Designing a helical minibinder against the protease Prp

Our target is the ribosomal processing cysteine protease Prp from Acidaminococcus, or possibly one domain of it.

Target sequence: MIAVDIYYNRHGRIRRYRVSGHAEYNPEGFDEVCYAVSLNTQVAANGLNEVLHRKVDYSIDQEDGSLAVRLVDEPDAKTDAVLKTMVCGLRHLQKTYSQDYLMIKEHRR

Starting binder: SSERFRRALEILAGAINALKAIARAEGSEAFVRFLERLLEEVEIHRDDPRGARRGFERVNAEFQREQQ

Predicted complex (target, then binder):
Amino acid sequence: MIAVDIYYNRHGRIRRYRVSGHAEYNPEGFDEVCYAVSLNTQVAANGLNEVLHRKVDYSIDQEDGSLAVRLVDEPDAKTDAVLKTMVCGLRHLQKTYSQDYLMIKEHRR
Amino acid sequence: SSERFRRALEILAGAINALKAIARAEGSEAFVRFLERLLEEVEIHRDDPRGARRGFERVNAEFQREQQ
């Protein structure tokens, strides 16, 4: 299973997300679910940094290889448009492959 | 299955097109070209998962070089 954790601020805008685990959709070969999730989340992070020129804190957990992406400054309407587009894509991927392979967790406040 | 993979690529193409619209509004020509290259890789590899991974890796590496 791959998990994407989405963290909202008090105004309902996305401030941070984390991608962890492995989908294990095809454990012996190319895992298309892991690939689709990684691309969706990488393109979003590039949008924040390269398009909107926002400071983004990237980190990789040394023990489990999870990726964390956090806006350094307060989210706004433009950053939220990018990140909500990412979440929309992830929800469609979850519908396509089921919750057995991709779980999306939302954390408010 | 190739049906689920084609659906996954359609989802990715939708997200890329939405971000491309944002990039155009911000005047980010280089990022628009990067996203257009990614869309081309989606079309080329709709039935080829291994080719899709290699294509995306190549386009991403090219973009990173261009930003240096």
């Amino acid at each position: 299973m791959i998990a994407v954790d989405i963290y909202y601020n008090r105004h309902g805008r996305i401030r941070r997300y984390r991608v962890s685990g492995h989908a294990e959709y095809n454990p012996e070969g190319f895992d298309e679910v892991c690939y689709a999730v990684s691309l969706n989340t990488q393109v979003a992070a590039n949008g924040l940094n390269e398009v909107l020129h926002r400071k983004v804190d990237y980190s990789i957990d040394q023990e489990d290889g999870s990726l964390a992406v956090r806006l350094v400054d307060e989210p706004d309407a433009k950053t939220d448009a990018v990140l909500k587009t990412m979440v929309c894509g992830l929800r469609h991927l979850q519908k396509t492959y089921s919750q057995d392979y991709l779980m999306i967790k939302e954390h408010r406040r | 299955s190739s049906e689920r993979f084609r659906r996954a690529l359609e989802i990715l193409a939708g997200a890329i097109n939405a971000l491309k619209a944002i990039a155009r509004a911000e005047g980010s020509e280089a990022f628009v070209r990067f996203l257009e290259r990614l869309l081309e890789e989606v079309e080329i590899h709709r039935d080829d998962p291994r080719g899709a991974r290699r294509g995306f890796e190549r386009v991403n590496a090219e973009f990173q070089r261009e930003q240096q």

The binder has 68 residues and three helices. Its first helix runs along a largely helical face of the target, from Tyr97 past Leu39 to Val51 and Lys78. Its second touches near the target's Gly47, and its third covers Phe30 and Tyr35. All structures and binding outcomes here are computed predictions, not measurements. Each variant is made from, and compared with, the best design so far, which we call the template.

1. Should E26D be avoided? Yes, predicted binding drops. The binder's Glu26, late in the first helix, rests against the target's Val51 and Leu52 and forms a salt bridge with Lys78. With aspartate, the binder has no reliable modelled position. The charge is unchanged, so glutamate's extra reach may be what matters.

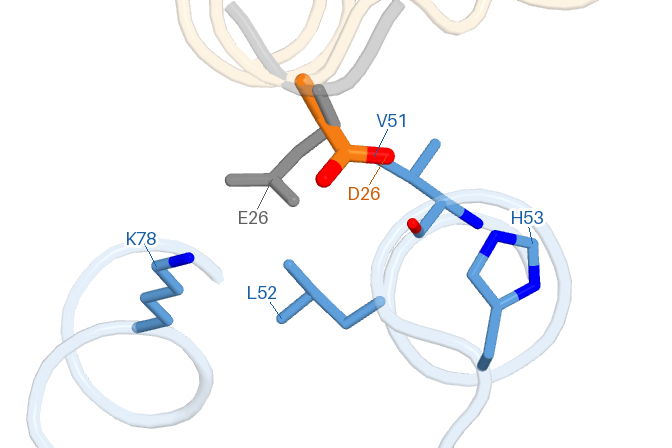
E26D near the target's Val51, Leu52 and Lys78, with the old side chain gray, the new one orange and target residues blue. Dashes in these pictures mark polar contacts in a single prediction; the text counts only contacts that most of the models share.

2. Would swapping the template for the R4Y variant improve predicted binding? No, it is a setback. The binder's Arg4, early in the first helix, lies against the target's Thr96 and Tyr97, with a hydrogen bond to Tyr25 and a backbone hydrogen bond to Tyr97. The variant cannot be placed with confidence. Perhaps a rigid ring is a poor substitute for a flexible, charged chain.

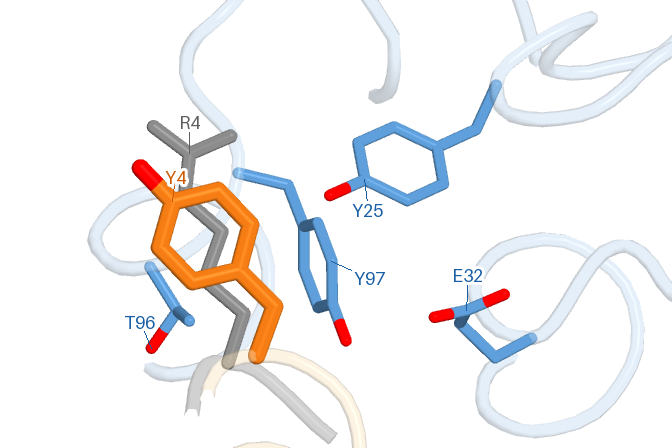
R4Y beside the target's Tyr25, Thr96 and Tyr97.

3. True or false: the R53L variant is predicted to bind less tightly than the template. True. Arg53, in the binder's third helix, leans on the target's Phe30 and Tyr35. Leucine might seem a natural partner for those rings, but the modelled complex becomes uncertain, leaving no contacts to explain the loss.

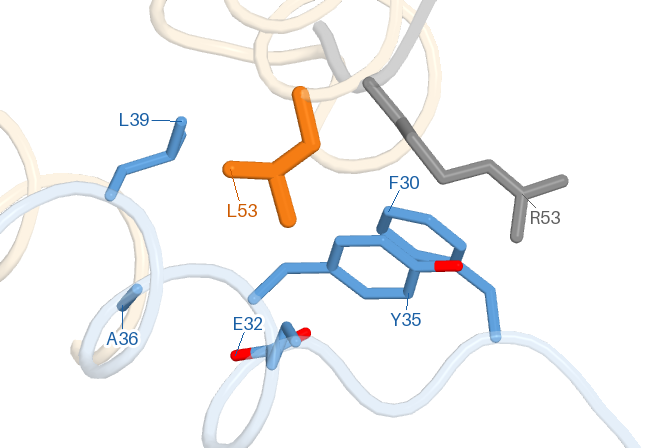
R53L near the target's Phe30 and Tyr35.

4. Is F5L a change to avoid? Yes, computed binding weakens. Phe5, in the binder's first helix, sits against the target's Glu32, and with leucine no dependable arrangement emerges. A broad, flat ring may cover this surface better. We still have the starting design as our template.

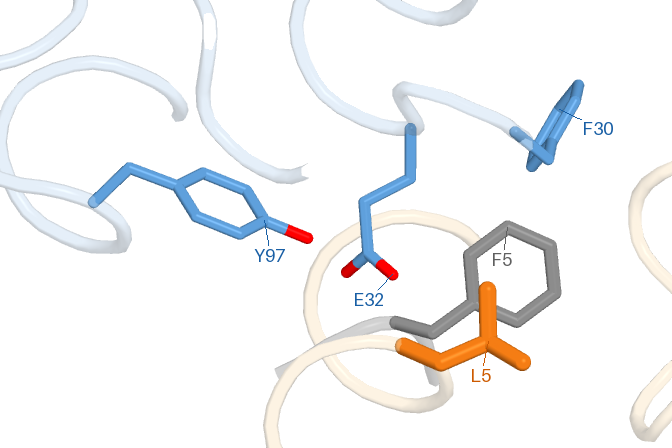
F5L next to the target's Glu32.

5. Would we do better with the L12I variant? Yes, the prediction improves. Leu12, midway along the binder's first helix, meets the target's Ala36, Leu39 and Asn40. Isoleucine keeps Ala36 and Leu39 but withdraws from Asn40. Leucine may have been an awkward neighbour for that polar amide. L12I enters the template.

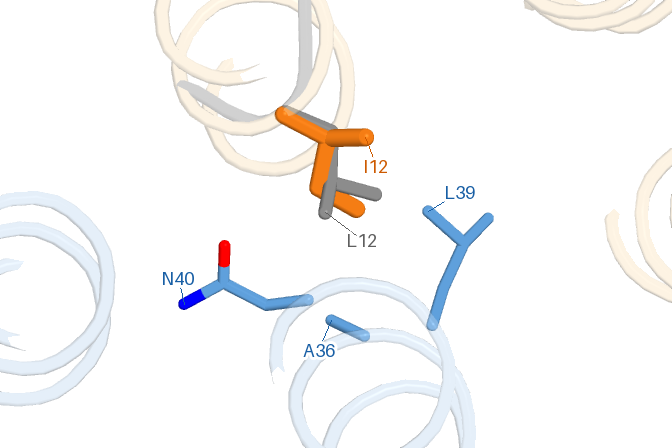
L12I among the target's Ala36, Leu39 and Asn40.

6. True or false: I12N loosens predicted binding. False; it tightens it. The binder's new Asn12 gives up the target's Ala36 and keeps Leu39, which the binder's Ile16 now also reaches. Elsewhere, the binder's Leu19 leaves Gly47, its Phe31 leaves Glu50, and its Ala52 loses a backbone hydrogen bond to Tyr35. These contacts do not explain the gain, though a small amide plausibly suits the neighbourhood of the target's Asn40. We carry Asn12 forward.

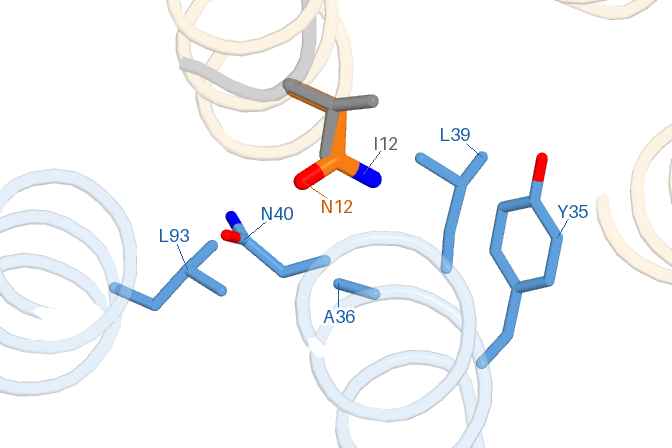
I12N with the target's Ala36, Leu39 and Asn40.

7. Should we steer clear of R4K? No, it boosts predicted binding. Like the template's arginine, the binder's Lys4 lies against the target's Thr96 and Tyr97 and has the backbone hydrogen bond to Tyr97. It preserves a long, positive side chain, but the contacts do not show why it does better. Lys4 joins the template.

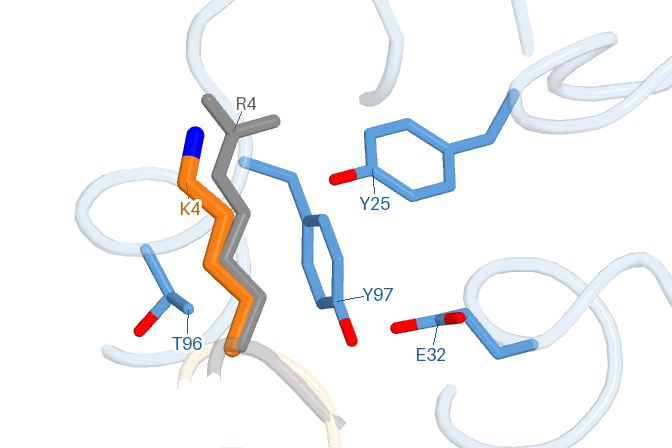
R4K beside the target's Thr96 and Tyr97.

8. Would trading the template for the L35I variant help? No, it is a large predicted setback. Position 35, in the binder's second helix, only grazes the target's Val43 with either residue. The binder's Asn12 even gains a hydrogen bond to the backbone of the target's Ala36. The cause may lie within the binder, where isoleucine, branched close to the backbone, could disturb the helices.

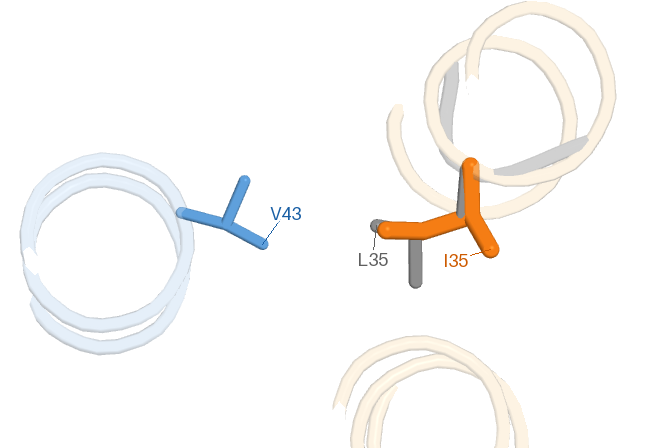
The binder's L35I near the target's Val43.

9. True or false: the K4V variant is expected to bind less tightly than the template. True. Valine at binder position 4 still touches the target's Tyr97 but loses Thr96 and the backbone hydrogen bond. The binder's Phe5 also loses a backbone hydrogen bond to Glu32. Taking the tyrosine result into account, this site seems to favor a long, flexible, positive side chain.

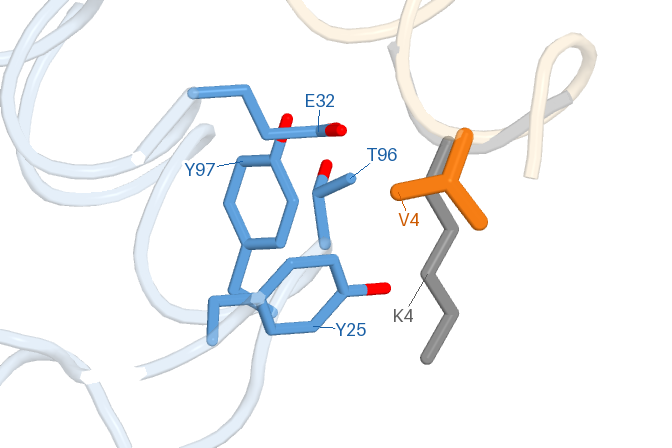
K4V beside the target's Thr96 and Tyr97.

10. Should A8V be avoided? Yes, predicted binding falls sharply. Ala8, in the binder's first helix, sits against the target's Tyr97, and valine reaches Tyr35 as well. But the binder's Lys4 loses Thr96, its Phe5 loses the backbone hydrogen bond to Glu32, and its distant Ala23 loses Val51. The extra bulk probably nudges the whole helix out of place.

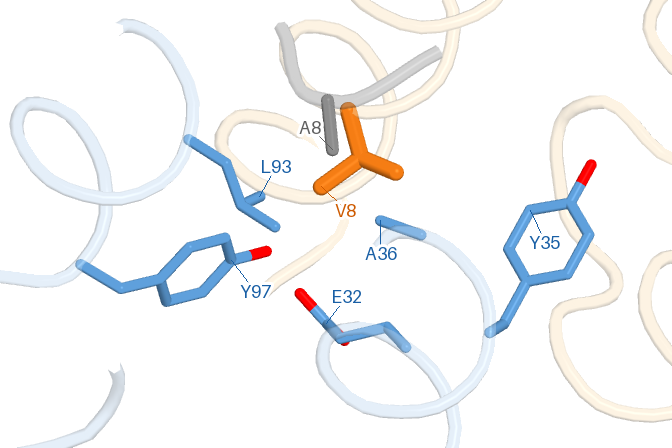
A8V near the target's Tyr35 and Tyr97.

11. Would the A15V variant serve us better than the template? Yes, it is a predicted improvement. Ala15, further along the binder's first helix, only brushes the target's Asn40 and Thr85. Valine settles against Asn40, suggesting there is some room to fill here. We keep Val15.

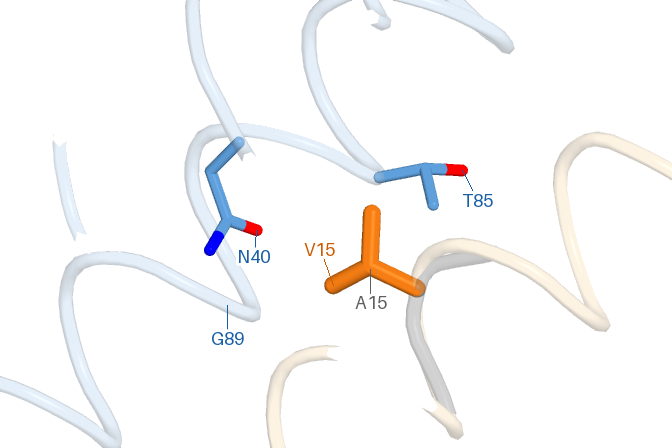
A15V facing the target's Asn40 and Thr85.

12. True or false: making V42M and R53G together weakens predicted binding. False; it strengthens it. In the binder's second helix, Val42 has no lasting contact, while methionine skims the target's Tyr35 and Leu39. In the third, Gly53 keeps only a faint touch on Phe30 and Tyr35. Meanwhile the binder's Leu9 gains Tyr35, its Val15 gains Thr85 and its Phe56 gains Ser38. The helices may be settling more closely, but we cannot credit either change alone. Both enter the template.

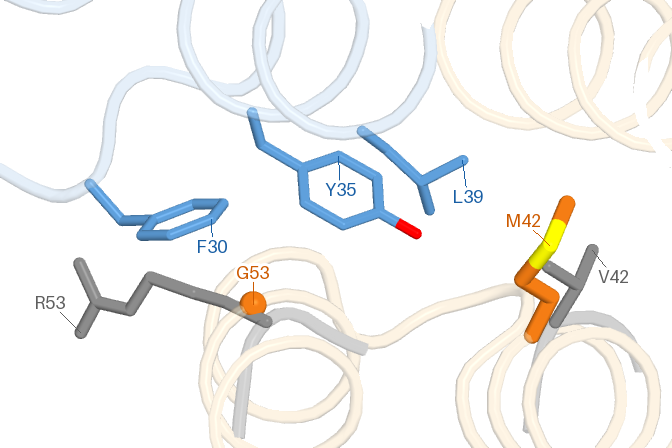
V42M and R53G near the target's Phe30, Tyr35 and Leu39.

13. Should the reversal V15A be avoided? Not necessarily; the prediction is about the same. The binder's Val15 now rests on the target's Asn40 and Thr85, which alanine hardly reaches. Valine's earlier advantage therefore seems to depend on the rest of the binder. The template retains Val15.

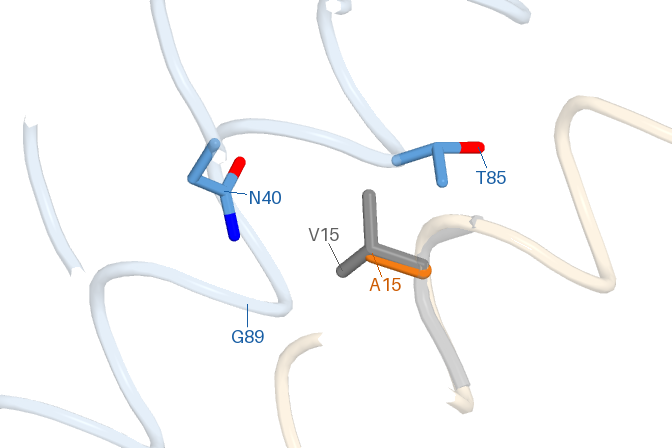
V15A facing the target's Asn40 and Thr85.

14. Would switching to the F56L variant improve our hold on the target? No, predicted binding is far weaker. Phe56, in the binder's third helix, spans the target's Tyr35, Ser38, Leu39 and Gln42, whereas leucine keeps only Tyr35 and Leu39. The binder's Leu9 also loses Tyr35, its Arg50 loses Phe30, and its Asn60 loses a hydrogen bond to Asn46. New contacts, including the binder's Leu38 and Met42 against Leu39, do not compensate. The ring's breadth probably helps seat this helix.

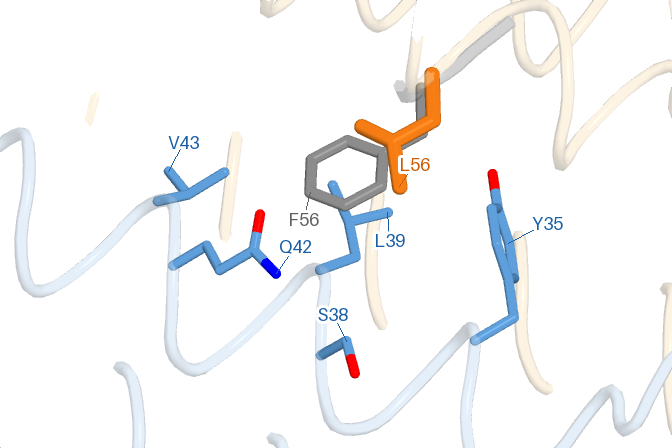
F56L over the target's Tyr35, Ser38, Leu39 and Gln42.

15. True or false: the variant with L9E and E26G is predicted to bind less tightly than the template. True, and by a wide margin. In the binder's first helix, Glu9 keeps leucine's contact with the target's Tyr35 and adds a hydrogen bond to it. Gly26, however, abandons Val51, Leu52 and the Lys78 salt bridge. The binder's Ile22 also leaves Ala81 and Val82, and its Phe56 leaves Ser38. Losing Glu26 is a likely cause, given E26D, but this pair cannot separate the effects.

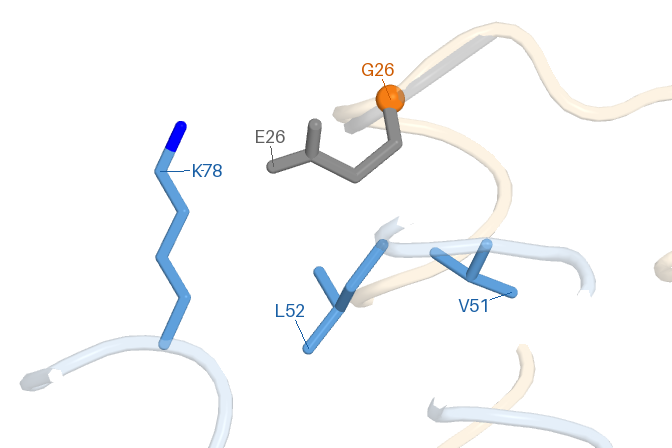
E26G near the target's Val51, Leu52 and Lys78.

16. Is F5M one to avoid? Yes, modelled binding drops. Methionine at binder position 5 touches the target's Glu32 and Tyr35, as phenylalanine does, and the binder's Asn12 gains Ala36. Yet the binder's Leu9 loses Tyr35, its Val15 loses Thr85 and its Phe56 loses Ser38. As with F5L, we may infer that the ring helps position the binder.

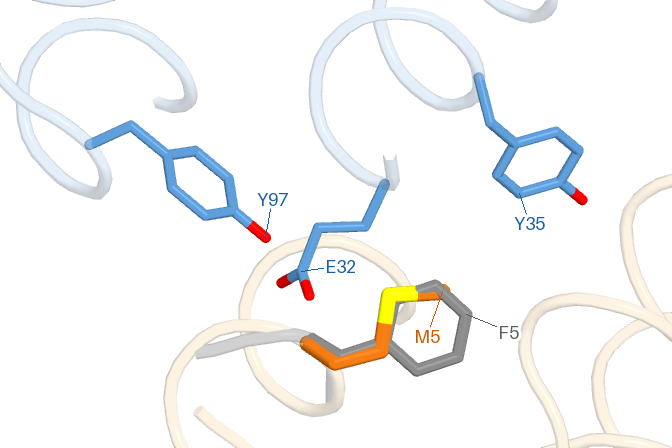
F5M beside the target's Glu32 and Tyr35.

The best design is thus variant 12, which carries R4K, L12N, A15V, V42M and R53G. It is predicted to bind far better than the start, through a confidently modelled interface.

Final binder: SSEKFRRALEINAGVINALKAIARAEGSEAFVRFLERLLEEMEIHRDDPRGAGRGFERVNAEFQREQQ

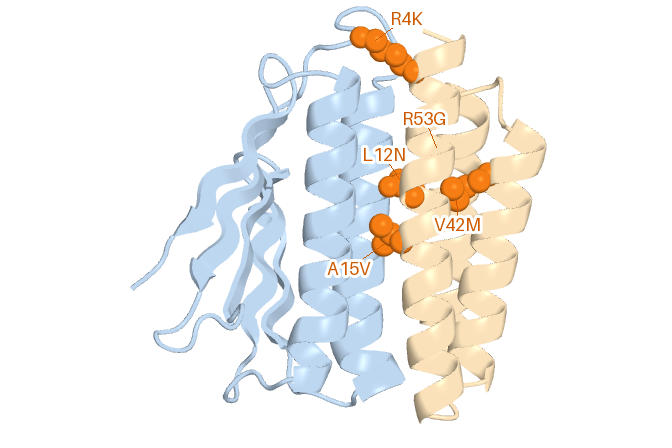
The whole final complex, with the target pale blue, the binder pale orange and side chains that differ from the start as orange spheres.

So what does this target want? Along the binder's first helix, the predictions favor lysine at 4 against the target's Thr96 and Tyr97, phenylalanine at 5 against Glu32 and Tyr35, and a small alanine at 8. They favor asparagine at 12, which in the final model hydrogen bonds to the target's Asn40 and the backbone of Ala36, and a full-length glutamate at 26 reaching Lys78. Position 15 accepts valine or alanine. Beyond that helix, they favor leucine at 35, a broad phenylalanine at 56, and Met42 with Gly53 as a pair.

The binder's Ile11, Ile16, Leu19, Ile22 and Phe31 add hydrophobic contact, and its Asn60 and Gln64 hydrogen bond to the target's Asn46, though none of these is varied here. The predictions count against tyrosine or valine at 4, leucine at 53, shortening Glu26 and replacing the ring at 5 or 56. They weigh heavily against valine at 8 and isoleucine at 35, even though each brings a new contact.